Q: What is the target, and where does the binder sit?

A: The target is an HTH lacI-type domain-containing protein from Alphaproteobacteria. A 94-residue helical minibinder lies across a site made of polar loops and a hydrophobic patch where a helix meets a strand. All structures and binding effects here are computed predictions, with no experimental measurements behind them.

Q: The target sequence is: MSDHDPAGSPGRPDAPARPTLKTIAEMTGLGVTTVSRALKDAHDISAKTKLRVRKVADAIGYHPDRAGVRLRTGKTNVISLILDQTDKVPEFARRLIVGISDVIRGTPYHLVVTPQSRSDDPMDPVRYILNTRAADGVIITHIRPDDERVHALQKSGLPFVAHGRCLSAPDHAYHDFDNRAFCEMAAKRLIARGRKRLALLSPPSEFSYYQETLAGLAAAAQEAGIPFEVLRGIDLDSSSEVLRQAGMALRHQDYVPDGVICGSELCAMALIDGMIQSGLDVGRDIDVIAKETSDLLNFTRPRIDSLREDLIVAGQQLATHLLDVIKGHDHATLQSLSDPIPVWRNEI

The starting binder is: GREEAIEELMEEVRELIAEVKEVIAELKADDDDNETMIEAAKEMISILEGYLNELNFYLQSGYDGGLRPLMKEVREVMAEFKRNLNRFRRKLAQ

In silico complex, binder last:
Amino acid sequence: MSDHDPAGSPGRPDAPARPTLKTIAEMTGLGVTTVSRALKDAHDISAKTKLRVRKVADAIGYHPDRAGVRLRTGKTNVISLILDQTDKVPEFARRLIVGISDVIRGTPYHLVVTPQSRSDDPMDPVRYILNTRAADGVIITHIRPDDERVHALQKSGLPFVAHGRCLSAPDHAYHDFDNRAFCEMAAKRLIARGRKRLALLSPPSEFSYYQETLAGLAAAAQEAGIPFEVLRGIDLDSSSEVLRQAGMALRHQDYVPDGVICGSELCAMALIDGMIQSGLDVGRDIDVIAKETSDLLNFTRPRIDSLREDLIVAGQQLATHLLDVIKGHDHATLQSLSDPIPVWRNEI
Amino acid sequence: GREEAIEELMEEVRELIAEVKEVIAELKADDDDNETMIEAAKEMISILEGYLNELNFYLQSGYDGGLRPLMKEVREVMAEFKRNLNRFRRKLAQ
Repeated sequence: MSDHDPAGSPGRPDAPARPTLKTIAEMTGLGVTTVSRALKDAHDISAKTKLRVRKVADAIGYHPDRAGVRLRTGKTNVISLILDQTDKVPEFARRLIVGISDVIRGTPYHLVVTPQSRSDDPMDPVRYILNTRAADGVIITHIRPDDERVHALQKSGLPFVAHGRCLSAPDHAYHDFDNRAFCEMAAKRLIARGRKRLALLSPPSEFSYYQETLAGLAAAAQEAGIPFEVLRGIDLDSSSEVLRQAGMALRHQDYVPDGVICGSELCAMALIDGMIQSGLDVGRDIDVIAKETSDLLNFTRPRIDSLREDLIVAGQQLATHLLDVIKGHDHATLQSLSDPIPVWRNEI
Repeated sequence: GREEAIEELMEEVRELIAEVKEVIAELKADDDDNETMIEAAKEMISILEGYLNELNFYLQSGYDGGLRPLMKEVREVMAEFKRNLNRFRRKLAQ
């Protein structure tokens, strides 16, 4: 009751009305109280009447109100996705939601999406869910090495899964992208194209996948005996204009890279625009390789190599793991990584 | 050595994170509306946690390209944050 969610908005004139107890009562010719008691399996309602009511409820897709279900069973039939509202990774939210929805279709679960800003307290939506029992399972993203959300959810026993790995609590369920393999493959591709001075536009360094990303770059660069640096003062959260300016400045730095790895195609496009404005010939003077999560690089020039993360598969794996956690499977057995998929657009 | 210097700085960063968390608790317990200071302090923690992650990469990898500028930056930002926390504590004392 402290959650002030207004009663449903008026539907469009031609949209089907949401089935209610009253809908069942009208269809069966029974009183609303009789229908309610029949659905609660009250012993003063005949078995014939209970069956009739249940058949109608099933036929019209009636599900007891979520608040009412919670009071009777302690379950909400809600999976809550807490999403970071970043616009720097194209299609992240949409594709993740599609993948989750693919898995929960046909189950009694409903997905509730709680967007949050980087400036918000990351614990606020977790605290709300824990205090109000608003969900049976939670999906979180953008995991920190010592993530207080992971620790709070583990302590509570509420089922959850993460896109990302909490280093201080390594036994939680997760599905993650193999960022080590991504950056190693990207670096090896740049080296194969003759690049000698690598740079990384890194993820925000507060997230766990920063270390995996750099480890992959370091492994490839060390094997080849070449230097690399992380671009300072910018990351994947930087605005497009900041990144454009950084691209313009690259040729004037003390360390001038000839191969740049970027974890987002939108960020890569901003960097490339700056590089071109400064007179660099991308593909000749400097190469850029990006992680891609959308189709944008198929339509841009210059053509650049990329490695794809399939976020629909990520959503599918997260939901599959979460349903298994809800069923009581051991969190530590529900851990998976997806491999980067190379998309080579240029010749060696 | 090099590893000892990185580990020592990381411990200093962890100590500062703990101090920032303590100041946040004090700001929340205060009768005044301190939301602006609390949000600034939360941003300090985010930045410092990022530095721990960056320093840990150098510690684990043995790579040193860019390490000296990083350690200098970390020390300069820590000094700034310590001054800001002292300012917050003086306001709490009023």

How do they fit together?

A: Mostly through the binder's second helix. Its G50 and N53 hydrogen-bond to the target loop around S205, while F57 covers the hydrophobic patch. Binder K42 and E49 form salt bridges with target D121 and R144, respectively, and binder E54 and E73 both pair with target R232.

Q: What does the mutation F57I do?

A: It replaces the ring resting against target L214, A218 and F228. Predicted binding is far weaker, and the variant has no reliable placement on the target. Isoleucine is hydrophobic too, but its shorter, branched shape probably cannot fill the same space. The start remains the working design.

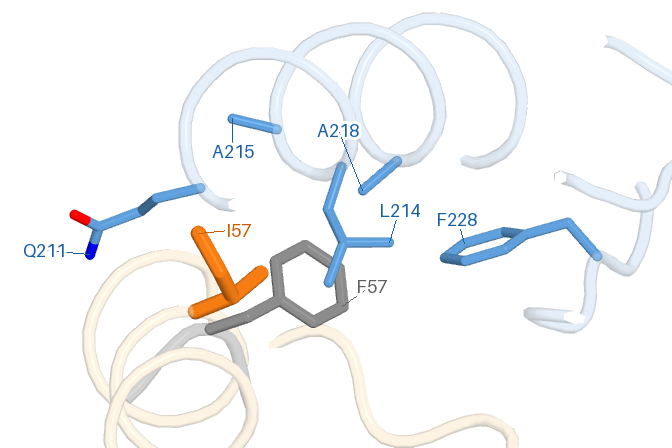
F57I is shown near target L214, A218 and F228, with the old side chain gray, the new one orange and target residues blue. The close-ups each come from a single predicted structure, whose polar contacts are dashed; a bond that most other predictions lack is treated as absent in the text.

Q: What about F57V together with E73V?

A: This changes the same ring and removes the third helix's salt bridge to target R232. The pair makes predicted binding much weaker, leaving no trustworthy contacts to inspect. Lost packing and lost charge pairing could both contribute, and neither mutation is kept.

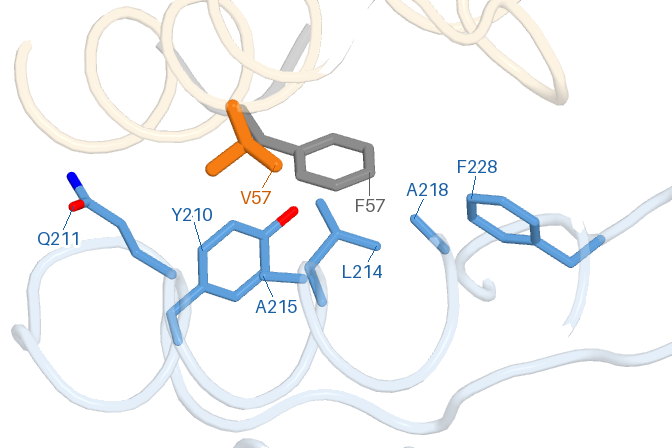
F57V is shown beside target Y210, L214, A218 and F228.

Q: How does G50D fare?

A: Binder G50 hydrogen-bonds through its backbone to target S205. With aspartate, predicted binding is far weaker and the binder's position is uncertain. The helix likely approaches this loop too closely to admit a charged side chain, so glycine stays.

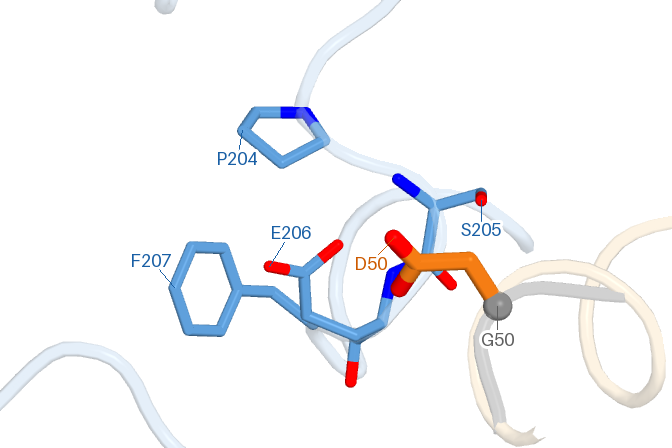
G50D is overlaid on the working design's pose, near target S205, E206 and F207.

Q: And N56D?

A: N56, on the binder's second helix, only grazes target Q211. Predicted binding is stronger, and N56D enters the working design. Aspartate adds a negative charge at nearly the same size, but it too just brushes Q211, so the contacts don't explain the gain.

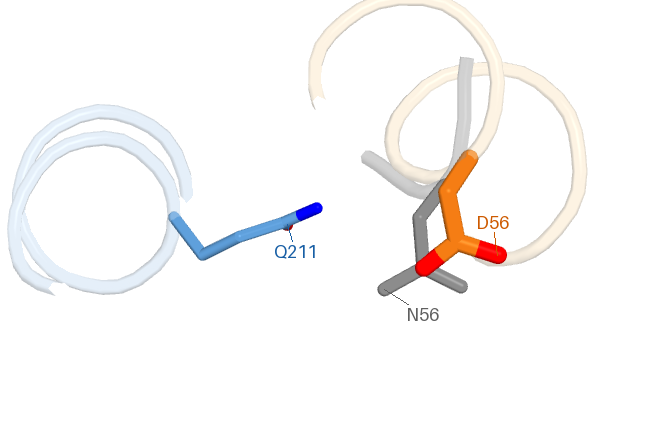
N56D is shown next to target Q211.

Q: What happens with G66N?

A: This binder loop glycine makes marginal contact with target E229. Predicted binding is essentially unchanged. The asparagine finds no lasting partner, while binder F57 trades its contacts with target A218 and F228 for one with A215. The working design keeps G66.

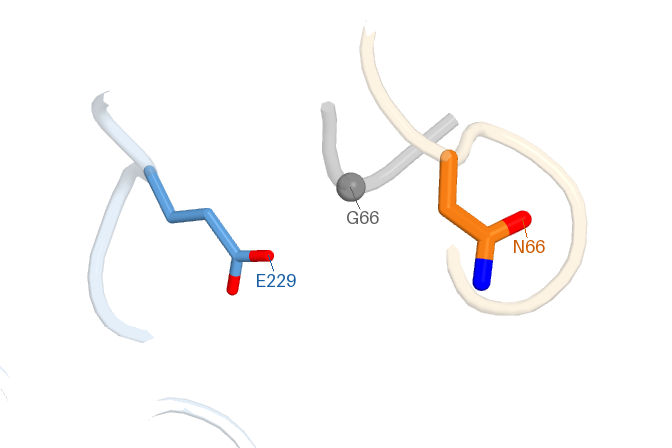
G66N is shown near target E229.

Q: What does K42W do?

A: It gives up the second helix's salt bridge to target D121. The variant has stronger predicted binding and becomes the working design. Tryptophan lies against target S119, D120, D121 and P122, suggesting that a broad ring suits this loop better than a single charge pair.

Other contacts shift too. Binder E43 meets target S119, and binder E39 comes near the like-charged target D120. Binder N53 gains contact with target P145 but loses its side-chain hydrogen bonds to Q211 and the F207 backbone.

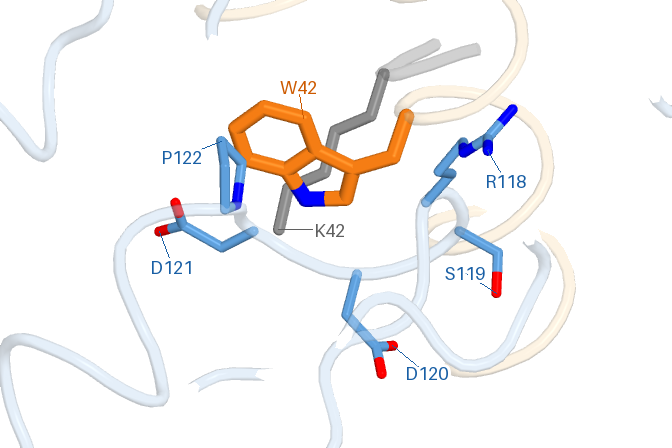
K42W is shown with target S119, D120, D121 and P122.

Q: How about Y63R?

A: From a binder loop, Y63 leans on target F228 and hydrogen-bonds to its backbone. Arginine leaves predicted binding much weaker, without a dependable bound arrangement. It can donate hydrogen bonds, but probably cannot reproduce tyrosine's combination of a flat ring and a precisely placed hydroxyl. Y63 is retained.

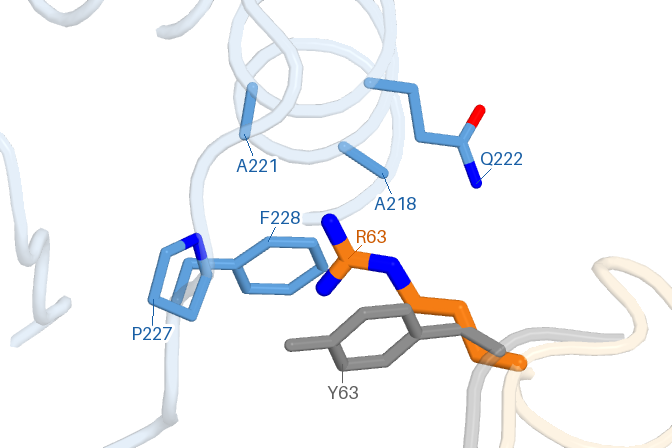
Y63R is superimposed on the working design's pose, near target A218, P227 and F228.

Q: What comes of F57W?

A: This enlarges the ring that originally contacts target L214, A218 and F228. Predicted binding becomes far weaker, and no convincing complex emerges, so F57 stays. Taken with the isoleucine result, this suggests the patch needs phenylalanine's particular size and shape as well as its hydrophobicity.

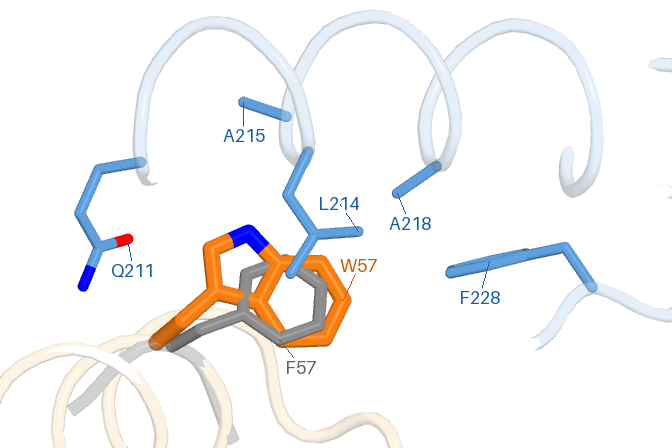
F57W is laid onto the working design's pose, beside target L214, A218 and F228.

Q: And N53R?

A: In the working design, N53 touches target P145 and hydrogen-bonds to the backbone of S205 and E206, while its own backbone bonds to target Q211. The result is far weaker predicted binding, with the placement unresolved. Arginine is probably too long to make those close bonds to the loop, and it is not carried forward.

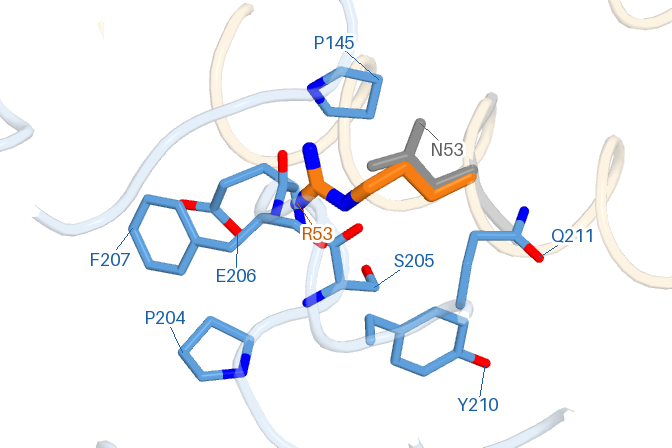
N53R is overlaid on the working design's pose, among target P145, S205, E206 and Q211.

Q: What if W42K and N53A come together?

A: Lysine returns in place of the ring covering target S119 through P122, and alanine removes the amide that bonds to the S205 loop. Predicted binding is much weaker, and the new contacts are uncertain. Undoing the favorable K42W likely costs something, as may losing the hydrogen bonds, but this variant doesn't separate their shares. The working design keeps W42 and N53.

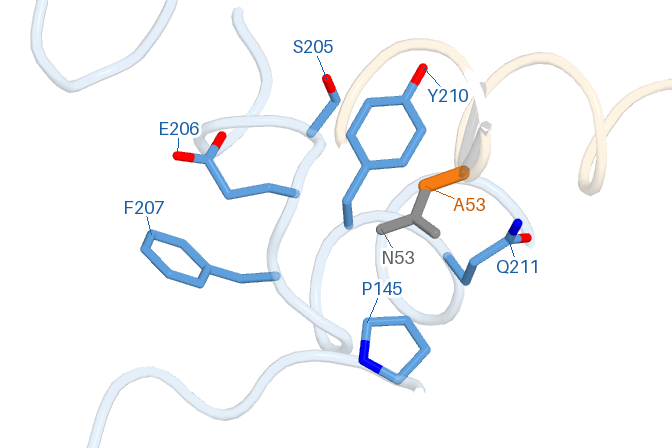
N53A is shown with its variant laid onto the working design's pose, near target P145, S205 and E206.

Q: How do S46H and G50N fare as a pair?

A: On the binder's second helix, S46 now only skims target E206, and G50 still has its backbone bond to target S205. Together the mutations give far weaker predicted binding and no well-defined pose, so both are set aside. Crowding at position 50 would fit the G50D result, though histidine may also contribute.

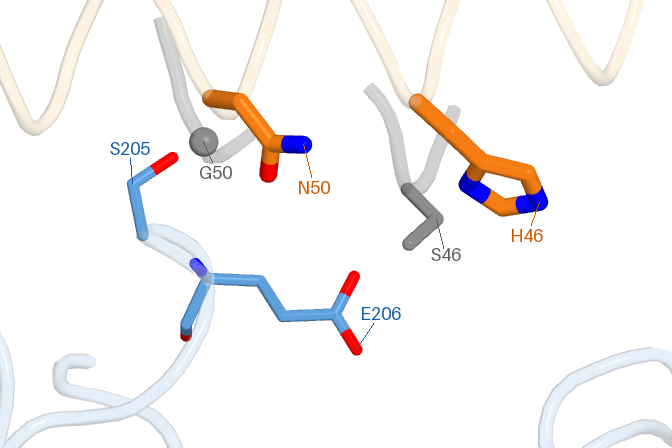
G50N and S46H are shown with target S205 and E206.

Q: What about E54D?

A: Binder E54, also on the second helix, rests against target S205 and Y210, hydrogen-bonds to S205 and forms a salt bridge with R232. Although the charge is preserved, predicted binding is far weaker and the binder cannot be placed reliably. Aspartate is one carbon shorter and probably cannot reach all these partners at once. E54 remains.

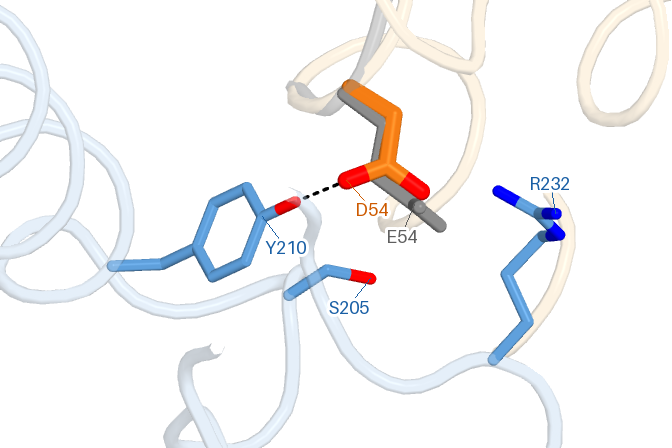
E54D is shown among target S205, Y210 and R232.

Q: What do S46R and G65R do together?

A: Binder S46 has only its faint contact with target E206, and G65, in a binder loop, has no consistent partner. With both arginines, predicted binding is stronger, and they join the working design. R46 lies against target R118 and E206. R65 contacts target P227, E229 and Y255, forming a salt bridge with E229. The long side chains plausibly reach surface that the small ones leave unused, but neither can be credited alone.

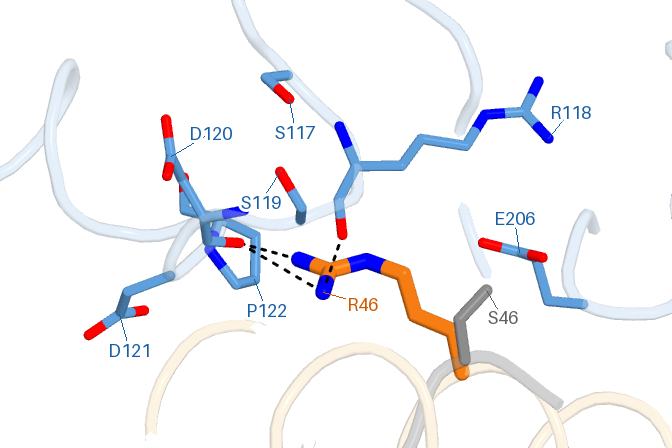
S46R is shown near target R118, S119 and E206.

Q: Which design ranks best overall?

A: The one carrying K42W, S46R, N56D and G65R, whose predicted binding is far stronger than the start's and whose interface is modelled with confidence.

Its sequence is: GREEAIEELMEEVRELIAEVKEVIAELKADDDDNETMIEAAWEMIRILEGYLNELDFYLQSGYDRGLRPLMKEVREVMAEFKRNLNRFRRKLAQ

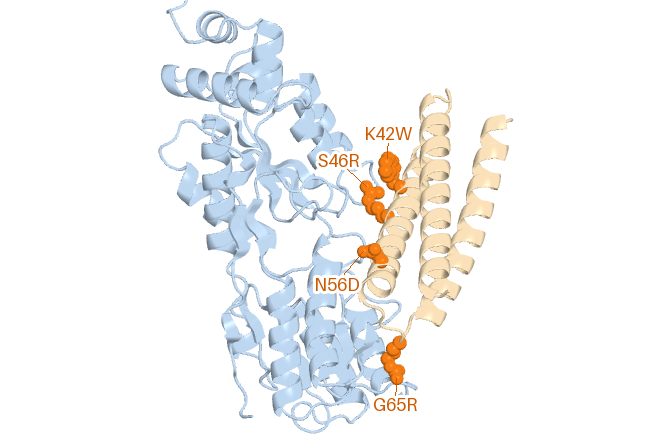
The whole final complex is shown with the target pale blue, the binder pale orange and the side chains from K42W, S46R, N56D and G65R as orange spheres.

Q: So what does this target want from a binder?

A: The predictions favor a closely fitted core: phenylalanine at binder position 57 on the hydrophobic patch, tyrosine at 63 against target F228, glycine at 50 and asparagine at 53 beside the target's S205 loop, and glutamate at 54 reaching target R232. Binder E49 and E73 retain their salt bridges, though neither is changed alone.

Around that core, they favor tryptophan at 42 over the target's D121 loop, aspartate at 56, and arginines at 46 and 65 taken together. They argue against resizing the ring at 57, putting a larger residue at 50, shortening the acid at 54, or placing arginine at 53 or 63.